# Antibody swaps against ribosomal protein uL18

The target is large ribosomal subunit protein uL18: MKSNDIKKKRRLRRKLSVRKEISGTPDKPRMTVTKSLKHIYAQIIDDEQGKTLAFASTLNKDVAEKVTPKTKKIEKSKLVGAAIAKAAIEKNIKKVAFDRNGYLYHGRIKALADAARENGLEF

The starting antibody Fv, numbered sequentially along each chain, is: VH: QVQLVQSGAEVKKPGASVKVSCKAFGYNIEIALLHWVRQAPGQGLEWVGWIMPAFGYTNYAQKFQGRVTMTRDTSISTAYMELSRLRSDDTAVYYCARNGKEGNSLGIWGQGTMVTVSS VL: DIQMTQSPSSVSASVGDRVTIACRASESISDNLNWYQQRPGKAPQLLIYAADNLESGVPSRFSGSGSGTDFTLTINSLQPEDFATYYCQQGDPNALTFGGGTKLEIK

Here is the predicted structure of the unmutated complex.
């Protein structure tokens, strides 16, 4: 049971169920992704303490320095994926529970998640 | 089509340094961790460390801390591992390998670089 | 660091045999275990990732199982090209470790 076996149902019902059922623990905190028109954000959260353990976004200096006007949104998402993996590893966070916010594993969210995995984070 | 190609074999004396290169073809080196793994003749696999090429961040096995340096040049899609103060027990084949999407598996390997350290 | 113990260290078998190789982790690693084949003089090749997923292009006679601390690689109906050394590897990004290897030899 390696991949997310959650089957797609109606978008609203699945979205609500995923958010309510995914809770981070100290040993496997929750990683969530938020996006806006210009930016993408990733947080790793300890839900038991209500604290953000790690954070990365297109606004972080390390990511922003690698972005040009020609950099595509998918490429920015990959950089944020690598950045959240780096922040997690620096804090000795190896494995997370990925919260997809009820949407399918596609586009910018997939790009961020794939890059985070390819840079050492497990989920 | 994805491929890692390493520099050629090297012979060194004890106390010297060696720098092995690993050039990536068919993908952007910045997308994944790149590991270095070595294998002494007739022995098993030993993890040396990794570099995160996107940011130049590194993580080394404790055994190699202070003697190994991993770098990259993304403009030529190439990673490097330098091992200093060589000893005879550093004689091994050194591999680079790319981190995969699950399990931190190593799905793409270079052909290996033999480093021989002898008096 | 997580220590990986492989057994047996070597095994002799004939073409057509079924072989099972074990790998034990010193602490639970969930399903974060990968298997490699190394033919003489060649780089290792990934066979199985995350305990039981077959890498693309790997023959279906290979399978993996287990979770937690105990893992198994099974090769059904050995072929001549399967005589090689097999390694398990756990995927903690702070310190990857390999098992000691299992050499599979022709009987």
């Amino acid at each position: 049971m390696k991949s997310n076996d959650i089957k797609k149902k109606r978008r609203l019902r699945r979205k609500l169920s995923v958010r309510k059922e995914i809770s981070g623990t100290p040993d496997k905190p929750r990683m969530t992704v938020t996006k806006s028109l210009k930016h993408i954000y990733a947080q790793i959260i300890d839900d038991e303490q209500g604290k953000t353990l790690a954070f990365a976004s297109t606004l972080n200096k390390d990511v922003a320095e690698k972005v040009t006007p020609k950099t595509k949104k998918i490429e920015k998402s990959k950089l944020v994926g690598a950045a959240i993996a780096k922040a997690a590893i620096e804090k000795n966070i190896k494995k997370v529970a990925f919260d997809r916010n009820g949407y399918l594993y596609h586009g910018r969210i997939k790009a961020l998640a794939d890059a985070a995995r390819e840079n050492g984070l497990e989920f | 089509q994805v491929q890692l190609v390493q520099s050629g074999a090297e012979v060194k004396k004890p106390g010297a340094s060696v720098k092995v290169s690993c050039k990536a073809f068919g993908y952007n080196i910045e997308i994944a961790l790149l590991h270095w793994v070595r294998q002494a003749p007739g022995q098993g696999l030993e993890w040396v460390g990794w570099i995160m090429p996107a940011f130049g961040y590194t993580n080394y096995a404790q055994k190699f801390q202070g003697r190994v340096t991993m770098t990259r040049d993304t403009s030529i899609s190439t990673a490097y591992m330098e091992l200093s103060r060589l000893r005879s027990d550093d004689t091994a084949v050194y591999y680079c390998a790319r981190n995969g999407k699950e399990g931190n598996s190593l799905g793409i390997w270079g052909q290996g670089t033999m480093v021989t350290v002898s008096s | 660091d997580i220590q990986m113990t492989q057994s047996p260290s070597s095994v002799s078998a004939s073409v057509g045999d079924r072989v099972t190789i074990a790998c034990r982790a010193s602490e639970s690693i969930s399903d974060n275990l990968n298997w490699y084949q190394q033919r003489p003089g060649k780089a290792p090749q990934l066979l199985i990732y995350a305990a039981d997923n077959l890498e693309s292009g790997v023959p279906s006679r290979f399978s993996g199982s287990g979770s937690g601390t105990d893992f198994t690689l099974t090769i059904n109906s050995l072929q001549p090209e399967d005589f090689a050394t097999y390694y398990c590897q756990q995927g903690d990004p702070n310190a990857l470790t390999f098992g000691g290897g299992t050499k599979l030899e022709i009987k």

Every structure and outcome here is a model's prediction, and none comes from an experiment.

## The loops around target N92 and E118 to E122

Heavy L33 hydrogen-bonds backbone to backbone with target E118 and rests on N119, while light N94 hydrogen-bonds to target N92. Is heavy L33H + light N94Y a gain or a loss for binding?

A predicted loss, so the start remains the reference, the best design so far. The antibody sits differently, with heavy H33 hydrogen-bonding to target T34 and light Y94 against target S36 and L37. Either ring may fit the original site poorly.

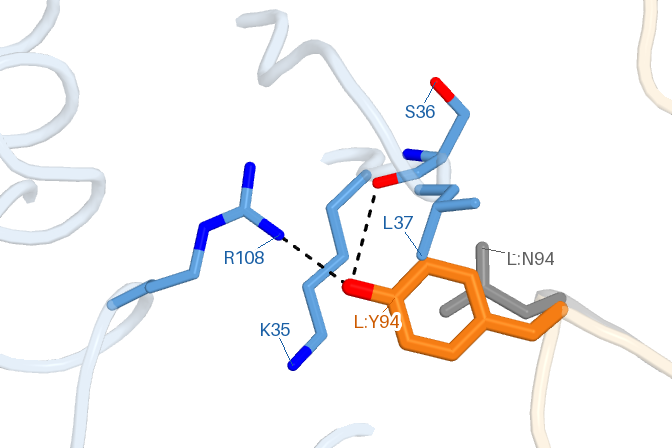
Light N94Y near target K35, S36, L37 and R108, with the old binder laid onto the new pose (old side chain gray, new one orange, target residues blue). Each close-up shows one of several predicted models, with close polar atoms joined by dashes; the discussion ignores those that don't recur across predictions.

Heavy G100 only grazes target R117 and E118. What does heavy G100R do to affinity?

It lowers predicted affinity, and the model cannot place the antibody reliably. The loop may need glycine's small size or flexibility.

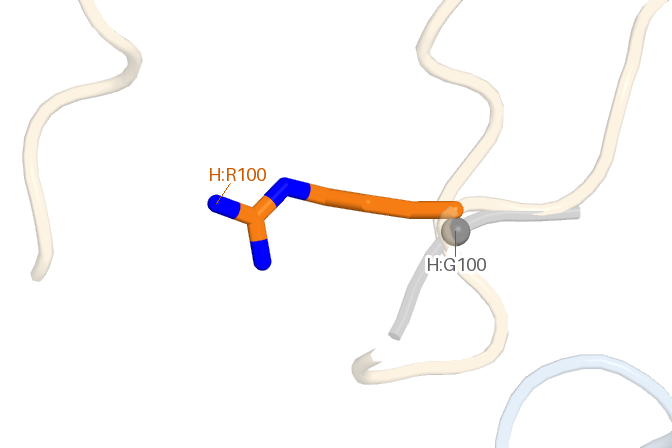
Heavy G100R laid onto the earlier pose, with no target residue close enough to draw.

Light I29 has no steady contact with the target. Would light I29E make the binder better?

Probably not; it looks far worse, and no dependable pose emerges. Contacts do not explain this, though a charge could unsettle a loop normally anchored by a hydrophobic residue.

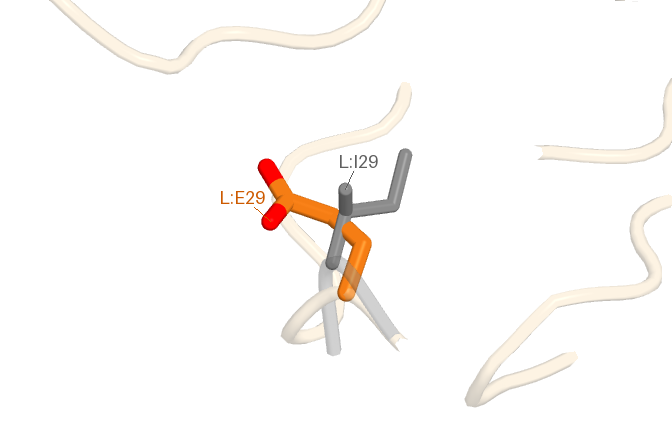
Light I29E, with no target residue close enough to draw.

Heavy I31 hydrogen-bonds through its backbone to target N119, and heavy N104 hydrogen-bonds to target E122 and the G120 backbone. Does heavy I31L + heavy N104D make the binder less sticky?

Yes, it is predicted to be far less sticky, and its placement becomes uncertain. Aspartate cannot donate asparagine's side-chain hydrogen bonds and may repel target E122, but this step does not separate the swaps.

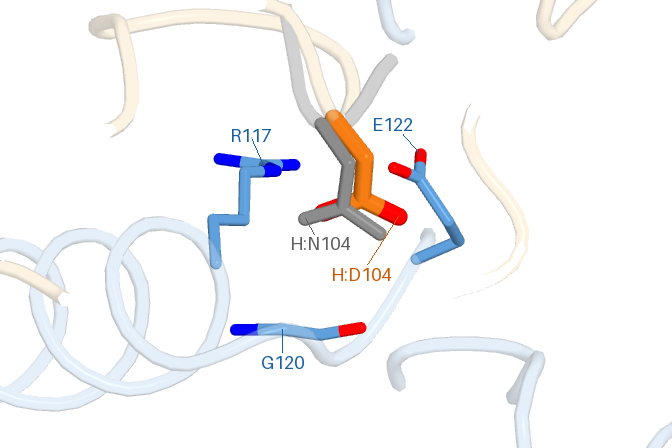
Heavy N104D laid onto the earlier pose, near target R117, G120 and E122.

Heavy A32 lies against target E118, while light A50 makes no lasting contact. Does heavy A32R + light A50E leave binding unchanged?

No, modelled binding falls sharply, with no clear pose. Both swaps replace a small side chain with a larger, charged one, and either could be responsible.

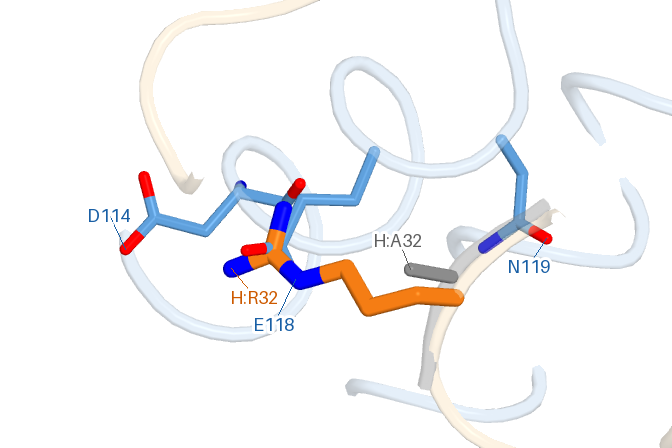
Heavy A32R laid onto the earlier pose, near target D114, E118 and N119.

Heavy A32 touches target E118, and light D92 forms a salt bridge with target K94. Can heavy A32G + light D92N out-bind the reference?

No, it is predicted to fall far short and finds no settled position. Losing alanine's methyl group, aspartate's charge or both may be the cause.

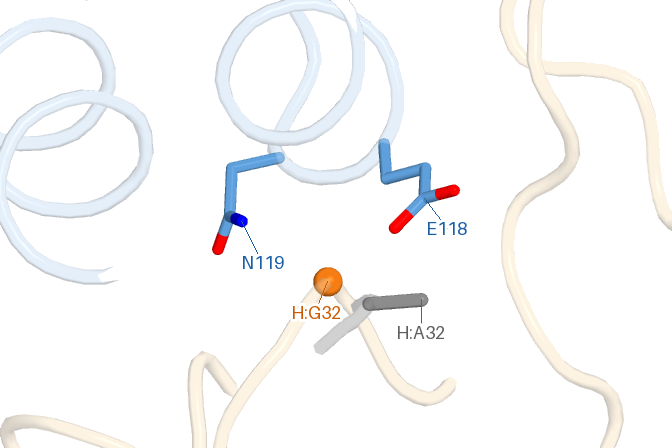
Heavy A32G near target E118 and N119.

Light N94 hydrogen-bonds to target N92. Is light N94Q a gain or a loss?

Seemingly a large loss, with no trustworthy pose computed. Glutamine keeps the amide but adds a carbon, so reach probably matters here. That would also fit the poorer result with tyrosine.

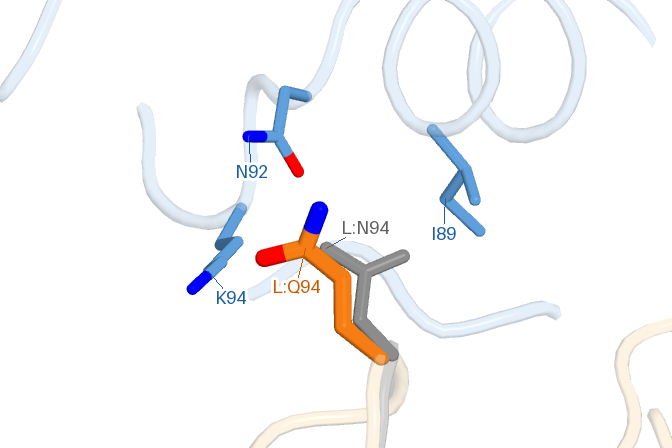
Light N94Q laid onto the earlier pose, near target I89, N92 and K94.

## The target helices and their charged neighbors

Heavy Y57 lies across target K86 and E90. What does heavy Y57R do to affinity?

It greatly raises predicted affinity, and this variant becomes the reference. Heavy R57 forms a salt bridge with target E90 and no longer leans on K86. Pairing opposite charges likely accounts for the gain.

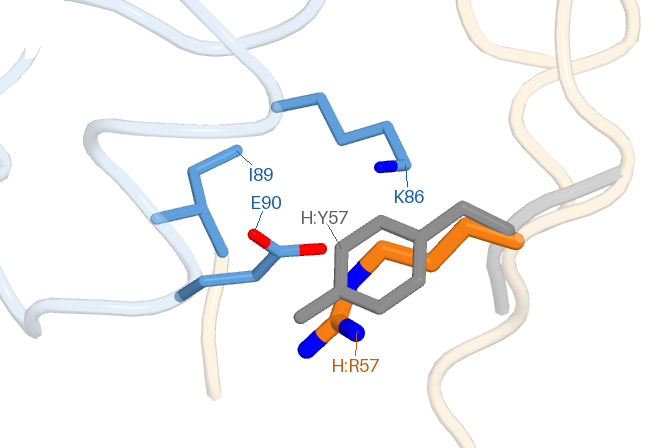
Heavy Y57R near target K86, I89 and E90.

Heavy E30 forms a salt bridge with target K66, and light N32 just brushes target E122. Would heavy E30M + light N32D make the binder better?

Probably not; the prediction is far worse, and the pose is unresolved. Methionine cannot keep the salt bridge, and aspartate may repel target E122. Their separate effects are unknown.

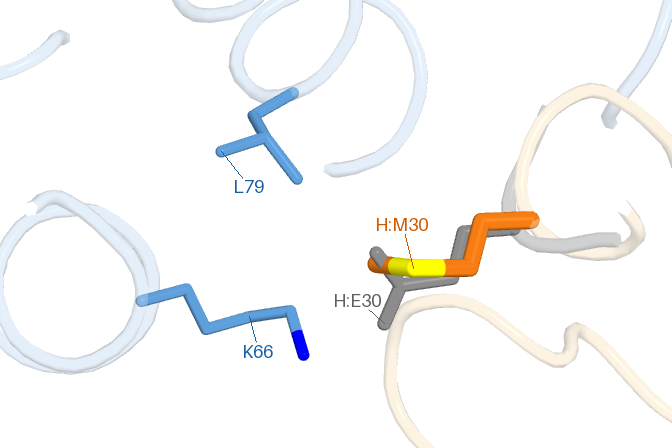
Heavy E30M laid onto the earlier pose, near target K66 and L79.

Heavy K101 forms a salt bridge with target D114 and touches E118, though it sits near the like charge of K110. Light S30 skims target K95. With heavy K101A + light S30E, is the binder less sticky?

Yes, it is expected to be less sticky. Light E30 gains a salt bridge to target K95, but heavy A101 scarcely reaches target R117 and E118. The new pair apparently fails to replace what lysine supplies.

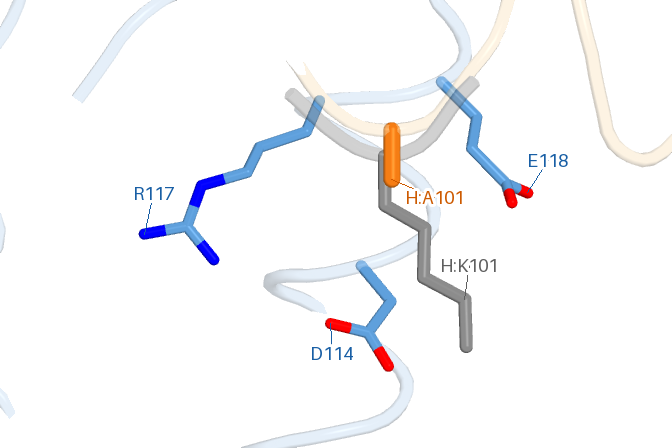
Heavy K101A near target D114, R117 and E118.

Heavy M52 nestles against target K86 and N119. Does heavy M52Y leave binding unchanged?

No, computed binding drops steeply, and no reliable pose remains. A rigid ring probably cannot fit where flexible methionine does.

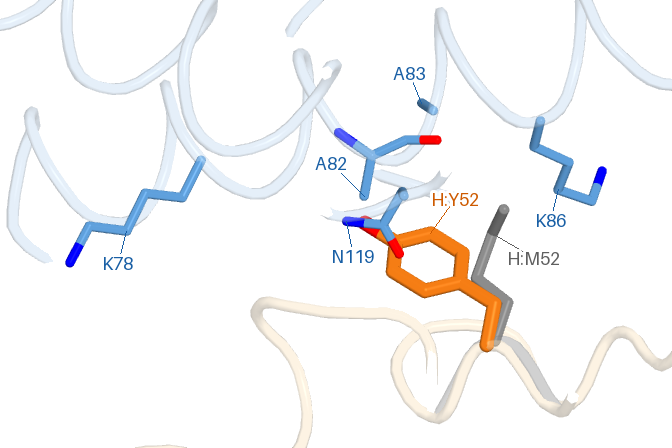
Heavy M52Y laid onto the earlier pose, near target K78, A82, A83, K86 and N119.

Heavy A32 meets target E118, and heavy M52 meets target K86 and N119. Can heavy A32Y + heavy M52E out-bind the reference?

No, its predicted binding falls far short, without a convincing pose. Tyrosine may crowd its site, or glutamate may be a poor substitute for nonpolar packing even beside a lysine.

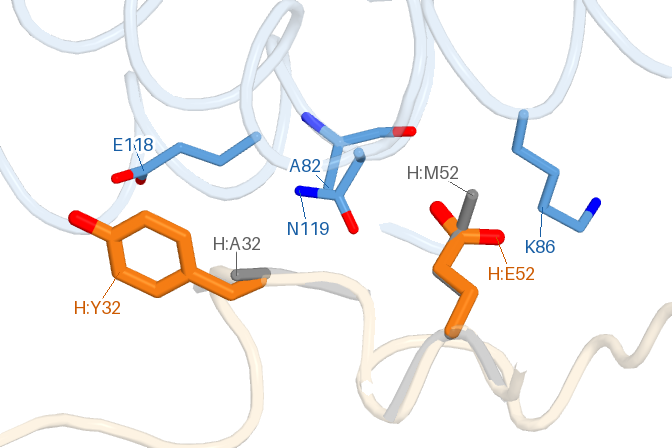
Heavy A32Y + heavy M52E laid onto the earlier pose, near target A82, K86, E118 and N119.

## The contacts at target K66, E122, E118 and I89

Heavy E30 pairs with target K66, while light N32 hardly reaches target E122. Is heavy E30D + light N32K a gain or a loss?

A predicted gain, and both swaps join heavy R57 in the reference. Light K32 forms a salt bridge with target E122, while the shorter heavy D30 holds no steady contact. The new pair may outweigh the lost one, although neither swap is tested alone.

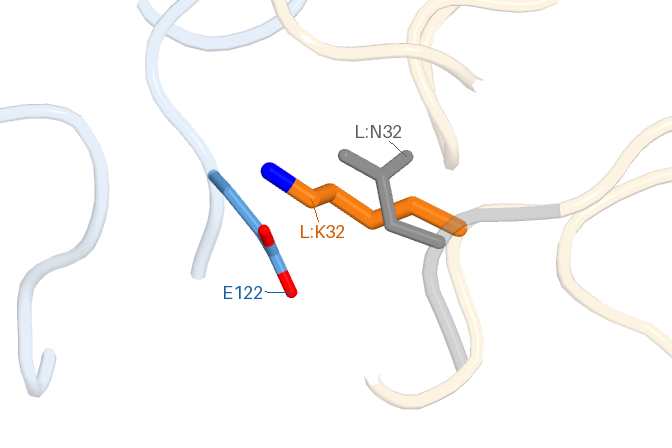
Light N32K beside target E122.

Heavy A32 rests on target E118, and heavy G100 lightly touches target R117 and E118. What does heavy A32R + heavy G100N do to affinity?

It lowers modelled affinity. Heavy R32 gains a salt bridge to target E118, but heavy R98 loses its own. Heavy N100 still makes only glancing contact, and light P93 now touches target K94. The arginines may compete for one partner, and replacing glycine may again strain the loop.

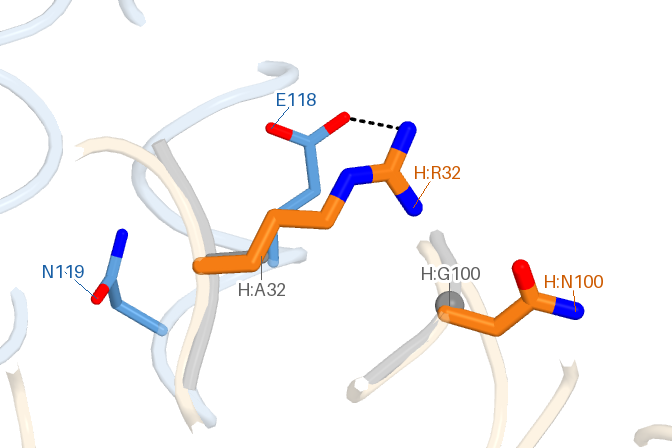
Heavy A32R + heavy G100N near target E118 and N119.

Heavy A54 hydrogen-bonds through its backbone to target K66. Would heavy A54W make the binder better?

Probably not; it looks worse in the model. Tryptophan keeps that bond and adds packing against target K66, K78 and L79, so the contacts do not explain the decline. Touching more of the target is no guarantee of improvement.

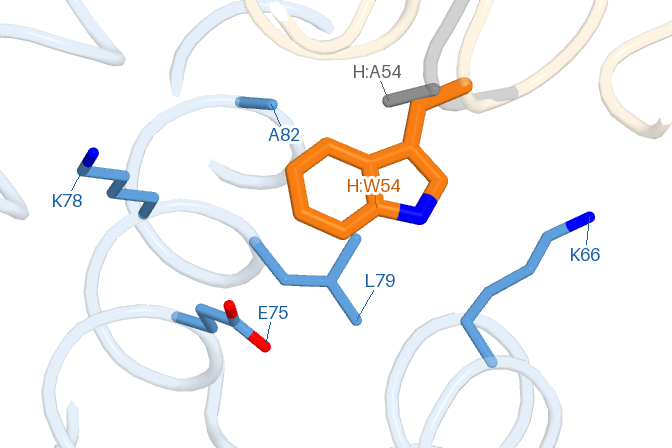
Heavy A54W near target K66, E75, K78, L79 and A82.

Heavy R57 forms a salt bridge with target E90, and light P93 only grazes target G120. Does heavy R57Y + light P93V make the binder less sticky?

No, it is predicted to be stickier and becomes the reference. Heavy Y57 again lies on target K86 and E90, while light V93 presses against target I89, K94 and G120. Light K32 loses its salt bridge to target E122, but the like charge of light D31 is no longer close to that residue. Since arginine beats tyrosine when swapped alone earlier, valine's packing is a plausible source of the gain, though this step does not isolate it.

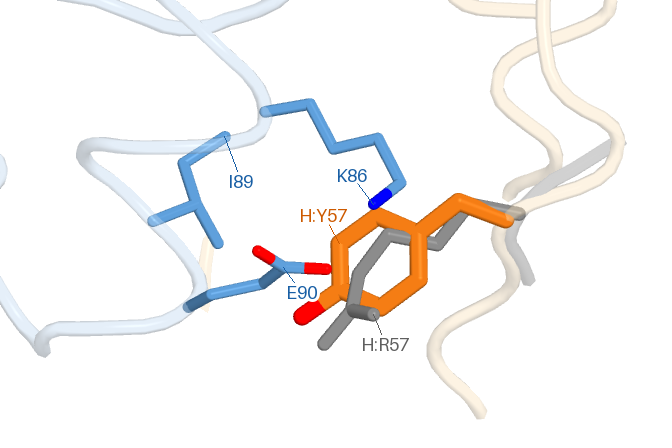
Heavy R57Y near target K86, I89 and E90.

## The whole interface

The best design carries heavy E30D + light N32K + light P93V, with heavy position 57 back to tyrosine. It is predicted to bind far better than the start, with a confidently modelled interface.

Its sequence is: VH: QVQLVQSGAEVKKPGASVKVSCKAFGYNIDIALLHWVRQAPGQGLEWVGWIMPAFGYTNYAQKFQGRVTMTRDTSISTAYMELSRLRSDDTAVYYCARNGKEGNSLGIWGQGTMVTVSS VL: DIQMTQSPSSVSASVGDRVTIACRASESISDKLNWYQQRPGKAPQLLIYAADNLESGVPSRFSGSGSGTDFTLTINSLQPEDFATYYCQQGDVNALTFGGGTKLEIK

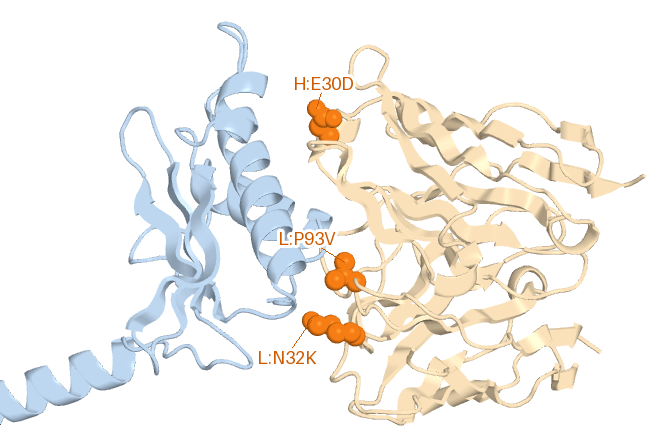
The final complex, with the target pale blue, the binder pale orange and side chains that differ from the start as orange spheres.

What does this target want from a binder? The predictions favor nonpolar and aromatic packing along the target helix from A82 to I89, supplied by heavy W50, flexible heavy M52, heavy F55 and light V93. Beside target E90, arginine is favored at heavy 57 in the only direct comparison, although the best design has tyrosine.

Around target E118 to G120, they favor keeping the backbone hydrogen bonds of heavy I31 and L33, small side chains at heavy 32 and 100, and the amides of heavy N99 and N104. Opposite charges complete the interface: heavy R98 with target E118, heavy K101 with target D114, and light D92 with target K94. Lysine at light 32 appears to suit target E122, while the salt bridge from heavy 30 to target K66 seems dispensable.

The predictions disfavor large rings at heavy 52 or 54, a side chain longer than asparagine at light 94, an acid at light 29, and trading the salt bridges at target D114 or E118 for new ones.